A binder for MTH_862, an uncharacterized protein from Methanothermobacter thermautotrophicus, has to cover a chemically mixed surface. The site is assembled from helices, strands and loops, and it sets aliphatic and aromatic side chains among charged groups that are costly to take out of water without a partner.

The target sequence is: MEKLKEFRGIKEHLGVFREAVKDAERIGFAGVPGVCTPFAQLFAYAVRDKDNIFIPNTDFSKARKLEVTEYGVELGEISPGNVDVLVLLGGLSMPGIGSDIEDVKKLVEDALEEGGELMGLCYMDMFARAGWYELLDFDCVINADIDGYVLRG

The starting design, a helical minibinder of 88 residues, is: SEEEVDRILDALLQGAVAYTMRLIEGIPVESAGREIKEYAEELAGEFGPPVRNAIRELKGISLSTYEGAEKFWSVLMREIILILMESD

In silico complex, binder last:
């Protein structure tokens, strides 16, 4: 994988994602329920003009719509259907809570439309740490490092 | 200013992500949870009532379990989304 672009802060993070999927009509976010769900909600908001679904782990049949309401982004009705872009969230690659790589490969085969893009969206190089760059044909990975700080009084 | 809010929300987001990574990697949860709550409390004094109220909700969440960490993360993301919705 070759680094194409750098960004800093939440506005640029969402903007990079928005540009990367600008031509997509239907996006699937696959992630660990609970751990990844809020992250999927945030990025689905950024591209709320599109048809967004959340796929719990690799269970495509359980995919649910990500819908904007007055209270944020909420999970709606079951809506399994092929996507132009499949976004794998970094938690899927984490030992003990994530998914087996063979199940992820099957999800890609089942959910992604022919000619669609496979994307990664993670923090702290989670996919690289798990060796998934060598196991999956990512078209694009958006990765953010943590530059946070702790204040103590 | 909106730019300062964005930077501080980004720092809270990155802190919550770092905490979640530590939890999954087996780092002691109670100690990490206290650090994040102290961070949120110190930031509360720099913002107006809407952000301060959000941080107070975060303060009430137990970070000693996966369920607490997931709720903390969920509340934080909900508040970020709501702030973005107000600016849009």
């Amino acid at each position: 994988m070759e680094k194409l672009k750098e960004f800093r802060g939440i506005k640029e993070h969402l903007g990079v994602f928005r540009e990367a999927v600008k031509d997509a009509e239907r996006i699937g976010f696959a992630g660990v329920p609970g751990v990844c769900t809020p992250f999927a909600q945030l990025f689905a908001y950024a591209v709320r003009d599109k048809d967004n679904i959340f796929i719990p782990n690799t269970d495509f049949s359980k995919a649910r719509k990500l819908e904007v309401t007055e209270y944020g982004v909420e999970l709606g009705e079951i809506s399994p259907g092929n996507v132009d872009v499949l976004v794998l969230l970094g938690g899927l690659s984490m030992p003990g809570i994530g998914s087996d790589i063979e199940d992820v490969k099957k999800l890609v085969e089942d959910a992604l439309e022919e000619g669609g893009e496979l994307m990664g969206l993670c923090y702290m190089d989670m996919f690289a740490r798990a060796g998934w760059y060598e196991l999956l044909d990512f078209d694009c990975v958006i990765n953010a490092d943590i530059d946070g700080y702790v204040l103590r009084g | 200013s909106e730019e300062e809010v964005d930077r501080i929300l980004d720092a809270l987001l990155q802190g919550a992500v770092a905490y979640t990574m530590r939890l999954i990697e087996g780092i002691p949860v109670e100690s990490a949870g206290r650090e994040i709550k102290e961070y949120a409390e110190e930031l509360a004094g720099e913002f107006g009532p809407p952000v301060r109220n959000a941080i107070r909700e975060l303060k009430g969440i137990s970070l000693s379990t996966y369920e607490g960490a997931e709720k903390f993360w969920s509340v934080l993301m909900r508040e970020i989304i709501l702030i973005l919705m107000e600016s849009d």

All the structures and binding effects here are computed, and it would take experiments to confirm them. Every mutation is in the binder, and each variant is compared with the parent sequence, meaning the best design up to that point.

The binder bearing phenylalanine in place of Val17 is predicted to stick to the target about as well as the parent sequence. The mutation enlarges a hydrophobic side chain in helix 1, but neither design can be placed reliably on the target, so there are no contacts to compare. Val17 stays.

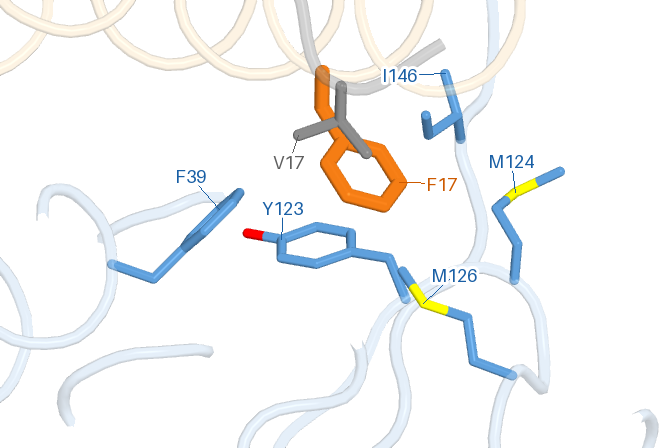
Phenylalanine (orange) in place of Val17 (gray), with target residues in blue, including Phe39, Tyr123 and Met124. In every panel, a dashed line is a polar contact in that particular model; the text follows the consensus of the predictions, so the two can differ.

With glutamine in place of both Ala11 and Ser87, the binder ends up binding better in the prediction. The complex now has a defined arrangement, in which Gln87 in helix 4 hydrogen bonds to the target's Lys11, while Gln11 in helix 1 finds no lasting partner. Glutamine's longer reach at position 87 may be what helps, but the two mutations cannot be judged separately. Both enter the parent sequence.

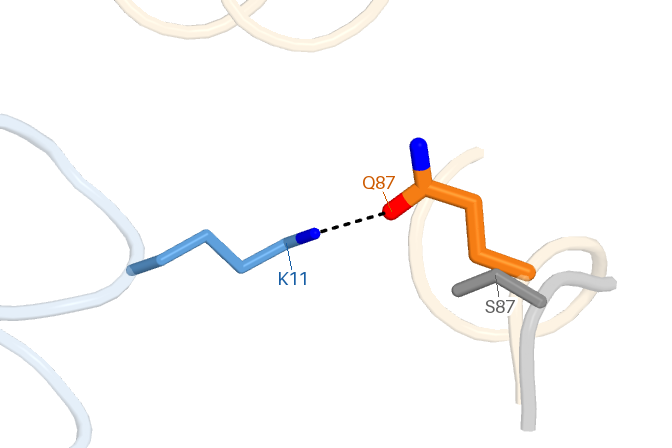
Glutamine in place of Ser87, with the target's Lys11.

Isoleucine in place of Met77 amounts to a predicted improvement. In helix 4, the methionine lies against the target's Pro38, Phe39 and Leu42, and isoleucine keeps the proline and phenylalanine. Elsewhere, binder residues Ala18, Ile24 and Ile80 pick up the target's Ile146, Ile97 and Ile10, respectively. A compact, less flexible side chain may let both helices settle more closely. Ile77 is carried forward.

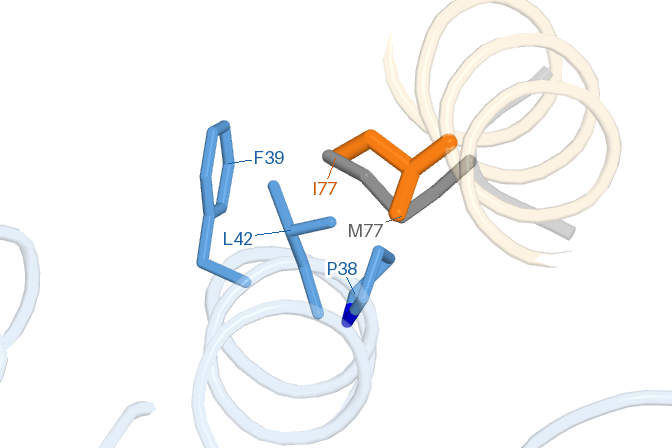
Isoleucine in place of Met77, with the target's Pro38, Phe39 and Leu42.

The variant with phenylalanine in place of Met21 and methionine in place of Ile77 is modelled as a worse binder than the parent sequence. Position 21, in helix 1, keeps the target's Met124 but trades Met126 for Arg129. Position 77 regains the target's Leu42, while the binder's Ala18 and Ile24 lose their recently acquired contacts. Undoing the previous mutation could explain the decline, though this pair does not isolate it. Neither change is kept.

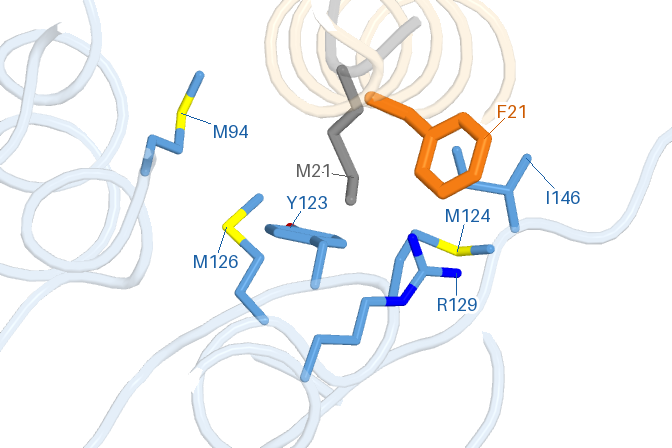
Phenylalanine in place of Met21, with target residues including Met124, Met126 and Arg129.

The variant with lysine in place of Met85 behaves as a compromised binder in the calculation. Met85, in helix 4, rests against the target's Tyr45, and with lysine the binder no longer has a dependable placement. A charged tip is probably a poor substitute for a thioether beside that ring. Met85 stays.

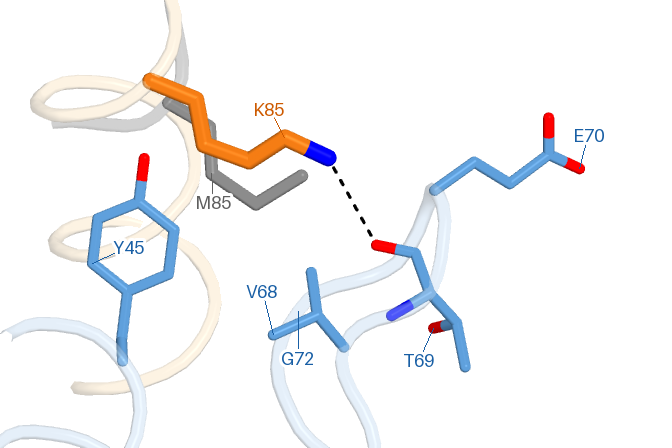
Lysine in place of Met85, with target residues including Tyr45 and Glu70.

The binder bearing histidine in place of Leu13 is expected to hold the target about as well as the parent sequence. This helix 1 leucine contacts the target's Phe39, whereas histidine meets Ile10 and Tyr123 and hydrogen bonds to the tyrosine. The new bond may only repay the cost of partly burying a polar ring. Leucine is retained.

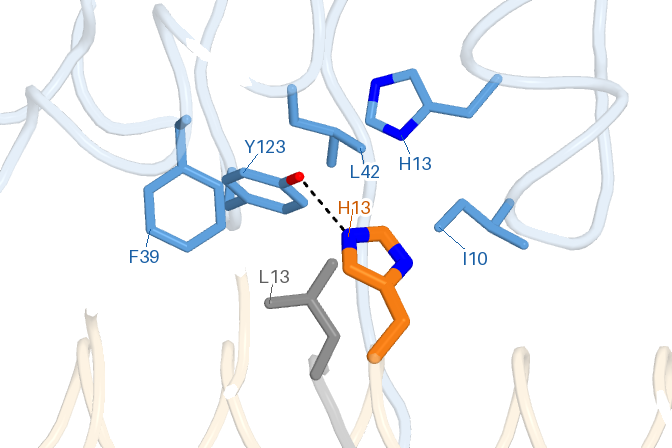
Histidine in place of Leu13, with target residues including Ile10, Phe39 and Tyr123.

As for arginine in place of Gln14 together with glycine in place of Pro28, predicted binding ends up about where it was. Gln14, in helix 1, touches the target's Ile146 and hydrogen bonds to the backbone of Asp147. Arginine keeps Ile146, bonds to the target's Asp145 backbone instead and also engages Tyr149, apparently an even exchange. Position 28, in a loop, makes no persistent contact either way. Neither mutation is adopted.

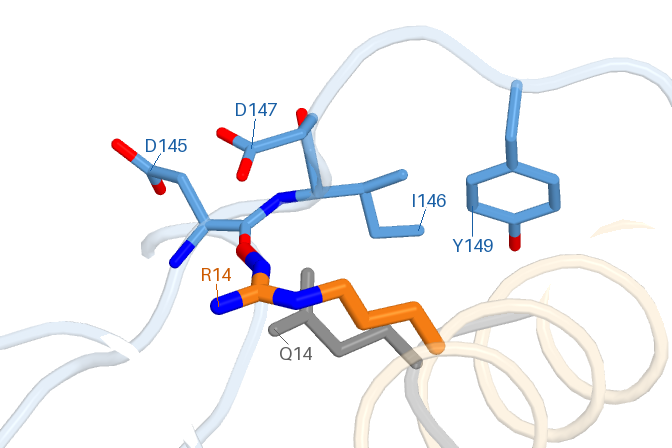
Arginine in place of Gln14, with the target's Asp145, Ile146, Asp147 and Tyr149.

Glutamine in place of Glu42 comes out as a neutral change in the computation. The glutamate, in helix 2, has no steady partner on the target, and glutamine only grazes the target's Leu151. Charge seems to matter little at so peripheral a position, and the parent sequence stands.

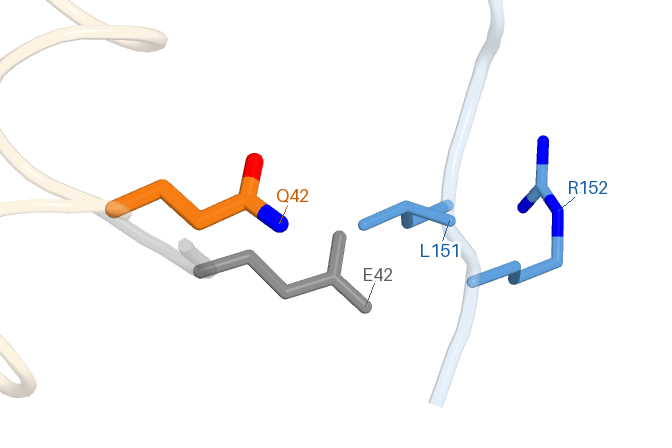
Glutamine in place of Glu42, with the target's Leu151 and Arg152.

The variant with tryptophan in place of Ile77 is predicted to be a far worse binder than the parent sequence. Isoleucine sits against the target's Pro38 and Phe39, but with tryptophan no convincing complex emerges. The likely reason is that the indole is too large for this space and holds helix 4 off the surface. Ile77 stays.

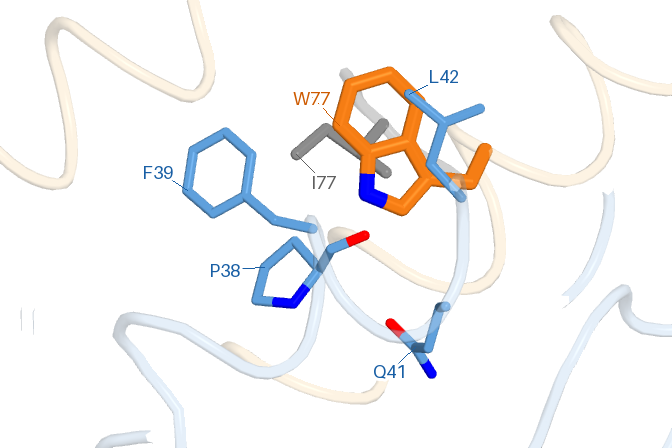
Tryptophan in place of Ile77, with the target's Pro38, Phe39, Gln41 and Leu42.

With phenylalanine in place of Asp6, the modelled binder behaves as an equivalent of the parent sequence. The aspartate, in helix 1, forms a salt bridge with the target's Lys11, whereas the ring lies against Ile10 and Lys11. The binder's Glu3 now pairs with that lysine instead of Glu2. This pairing and the added nonpolar contact may offset what is lost. Asp6 is retained.

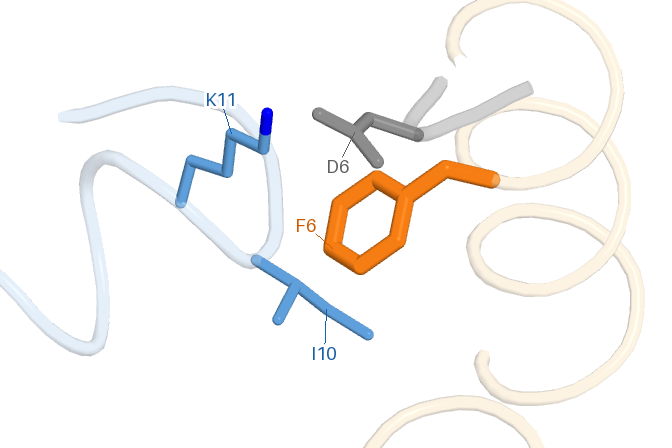
Phenylalanine in place of Asp6, with the target's Ile10 and Lys11.

The binder bearing leucine in place of Trp73 is predicted to stick better than the parent sequence. Tryptophan, a turn from position 77 in helix 4, contacts the target's Pro38 and Phe39, and leucine touches only Phe39. No new contact accounts for the gain, so one can only infer that a smaller side chain fits this patch more comfortably. Leu73 joins the parent sequence.

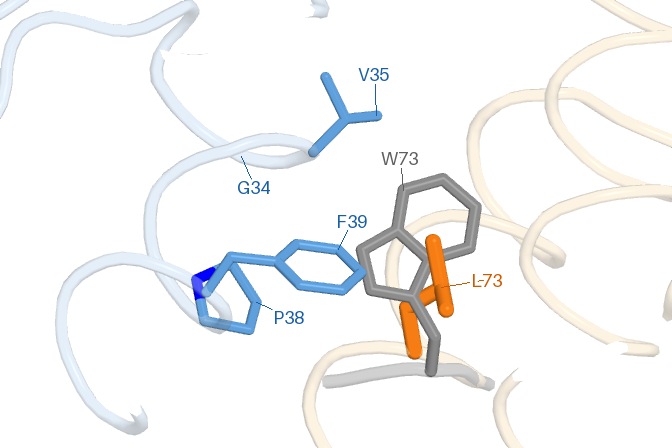
Leucine in place of Trp73, with target residues including Pro38 and Phe39.

With alanine in place of Ile24, the binder ends up with weaker computed binding. From helix 1, the isoleucine spans the target's loop residues Met94 and Ile97, while alanine reaches only Met94. A methyl group presumably leaves too much of this hydrophobic patch uncovered. Ile24 stays.

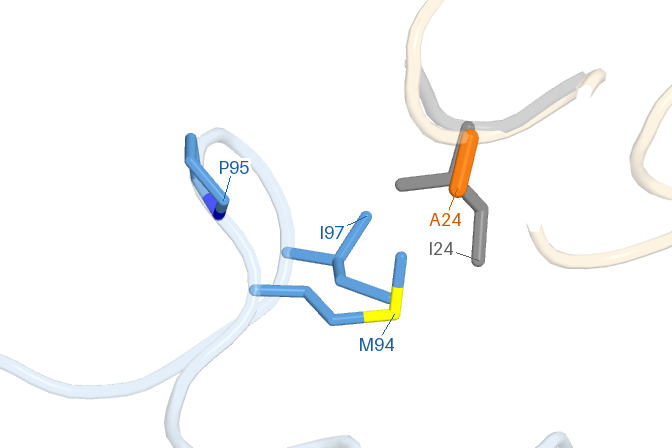
Alanine in place of Ile24, with the target's Met94, Pro95 and Ile97.

Phenylalanine in place of Met21, now on its own, is a neutral change by prediction. Methionine nestles among the target's Met94, Met124 and Met126, and the ring exchanges Met124 for Arg129. These flexible side chains seem able to accommodate either residue, which points to position 77 as the trouble in the earlier pair, although the parent sequence has since changed. Met21 is retained.

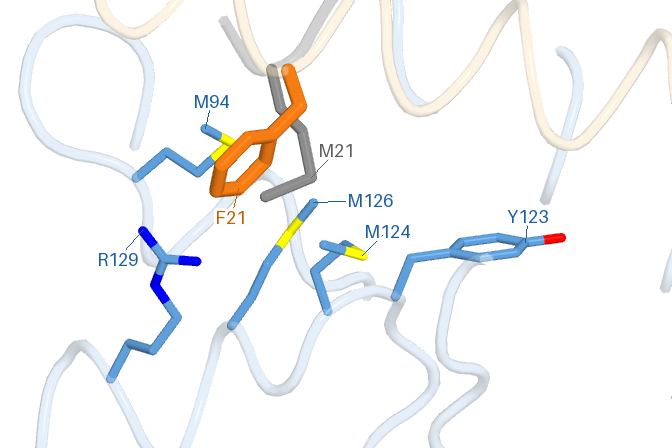
Phenylalanine in place of Met21, with target residues including Met94, Met124, Met126 and Arg129.

The variant with phenylalanine in place of Gln14 is expected to be a worse binder than the parent sequence. The ring contacts the target's Met124 and Ile146 but cannot hydrogen bond to the Asp147 backbone. Farther off, the binder's Tyr39, Ile80 and Ile81 lose the target's Leu151, Ile10 and Val73, respectively, suggesting that the rigid ring shifts the whole binder. The mutation is dropped.

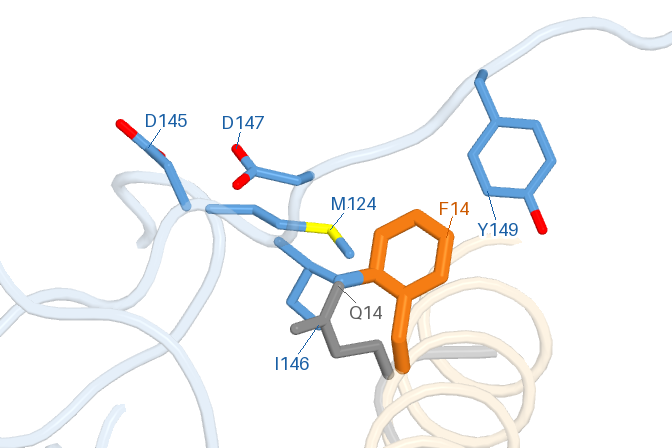
Phenylalanine in place of Gln14, with target residues including Met124, Ile146 and Asp147.

The variant with serine in place of Ile80 behaves as a severely compromised binder in the model. This helix 4 isoleucine meets the target's Ile10, and the small, polar serine makes no lasting contact. Helix 1 suffers too, as Asp10, Leu13 and Met21 part from the target's Ile10, Phe39 and Met94, respectively. Ile80 appears to help seat both helices, and it stays.

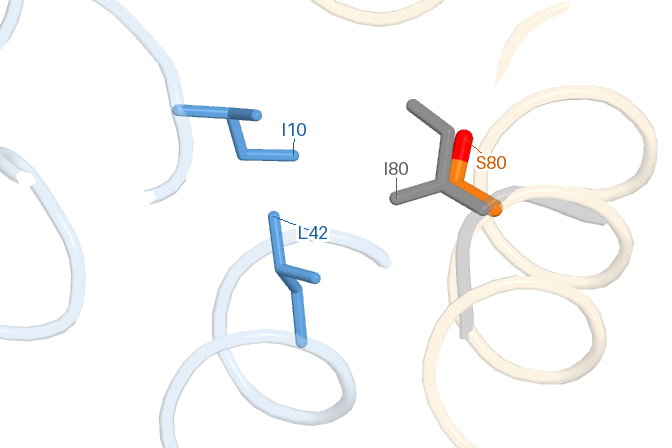
Serine in place of Ile80, with the target's Ile10 and Leu42.

The binder bearing phenylalanine in place of Leu9 is computed to stick about as well as the parent sequence. The leucine, in helix 1, only brushes the target's Ile10, and the ring has no stable target contact, so there seems little to lose here. Contacts rearrange farther along the helix to no net effect. Leu9 is retained.

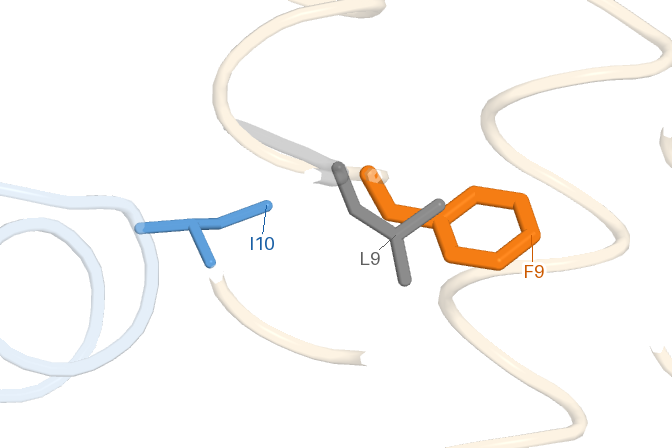
Phenylalanine in place of Leu9, with the target's Ile10.

As for serine in place of Gln14, predicted binding ends up much as before. Serine still touches the target's Ile146 but gives up the hydrogen bond to the Asp147 backbone. That bond therefore looks dispensable, and phenylalanine's difficulty more likely lay in its rigid, nonpolar bulk. Gln14 remains.

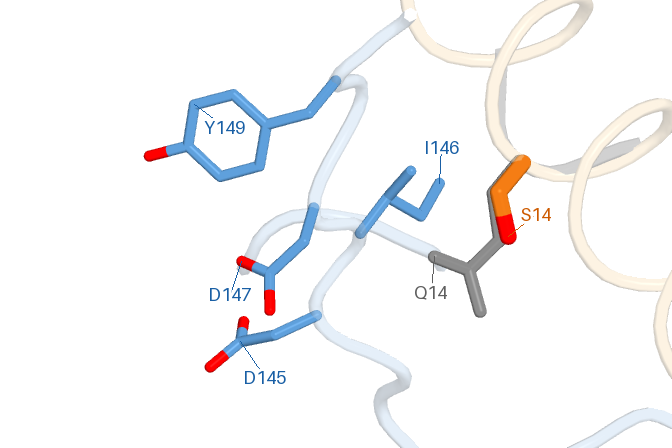
Serine in place of Gln14, with target residues including Ile146 and Asp147.

Valine in place of Tyr66 is a modelled improvement. The tyrosine, in helix 4, leans on the target's Val35, whereas valine has no steady contact. Far away, the binder's Asp6 trades its salt bridge for hydrogen bonds to the backbone of the target's Ile10 and Lys11, and the binder's Glu25 loses its salt bridge to Arg129. Removing the ring may let the binder reseat, but the local contacts do not explain the gain. Val66 is carried forward.

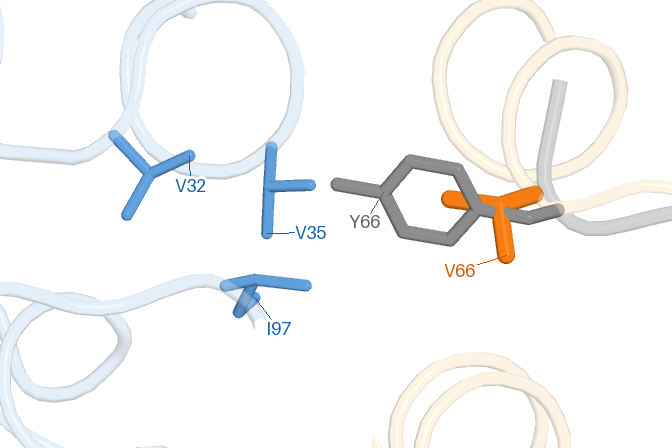
Valine in place of Tyr66, with the target's Val32, Val35 and Ile97.

The variant with methionine in place of Ile77, this time alone, is a worse predicted binder than the parent sequence. Both side chains touch the target's Pro38, Phe39 and Leu42 in this background, so the difference probably lies in shape and in the cost of ordering a flexible methionine. Polar contacts also reshuffle around the target's Ile10 and Lys11. Ile77 stays.

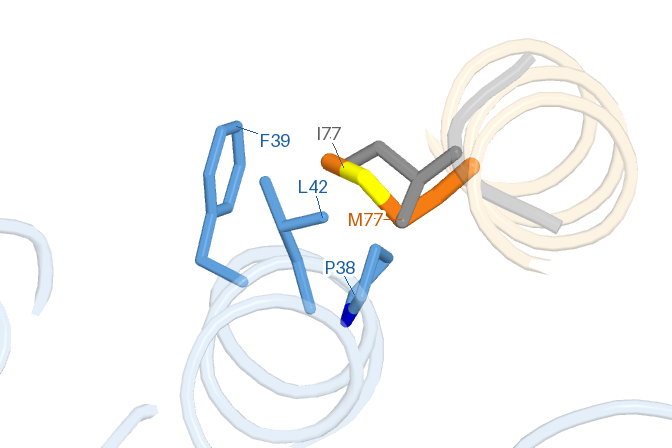
Methionine in place of Ile77, with the target's Pro38, Phe39 and Leu42.

The best design of the series carries Gln11, Val66, Leu73, Ile77 and Gln87. It is predicted to bind far better than the start, with moderate confidence in the modelled interface. Its sequence is: SEEEVDRILDQLLQGAVAYTMRLIEGIPVESAGREIKEYAEELAGEFGPPVRNAIRELKGISLSTVEGAEKFLSVLIREIILILMEQD

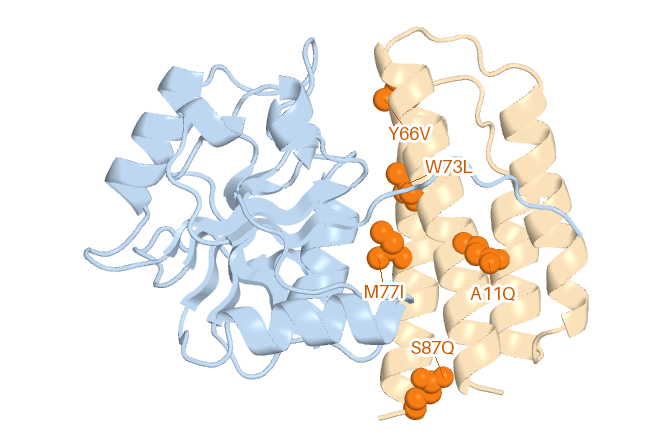
The whole final complex, with the target in pale blue, the binder in pale orange and the side chains that differ from the start as orange spheres.

For this target, the predictions favor a hydrophobic face built from helices 1 and 4, with side chains of carefully matched size. On helix 4 they favor medium aliphatic residues: Leu73 against the target's Phe39, Ile77 against its Pro38, Phe39 and Leu42, and Ile80 against its Ile10. The binder's Met85 covers the target's Tyr45, helped by Ile81 and Leu84, which are not varied here. On helix 1, position 24 needs enough reach for the target's Met94 and Ile97, while position 21 can offer either methionine or phenylalanine to the neighbouring methionines.

Polar groups line the modelled rim. The binder's Glu2 and Gln87 engage the target's Lys11, its Asp6 and Asp10 bond to the nearby target backbone, and its Asp88 pairs with the target's Arg48. Individual polar bonds look negotiable where tested, since position 6 accepts phenylalanine and position 14 accepts serine.

Above all, the predictions argue against tryptophan at binder position 77 and serine at 80. They also disfavor methionine at 77, lysine at 85, alanine at 24, and the aromatic side chains tried at 14, 66 and 73, where a smaller residue is expected to bind better.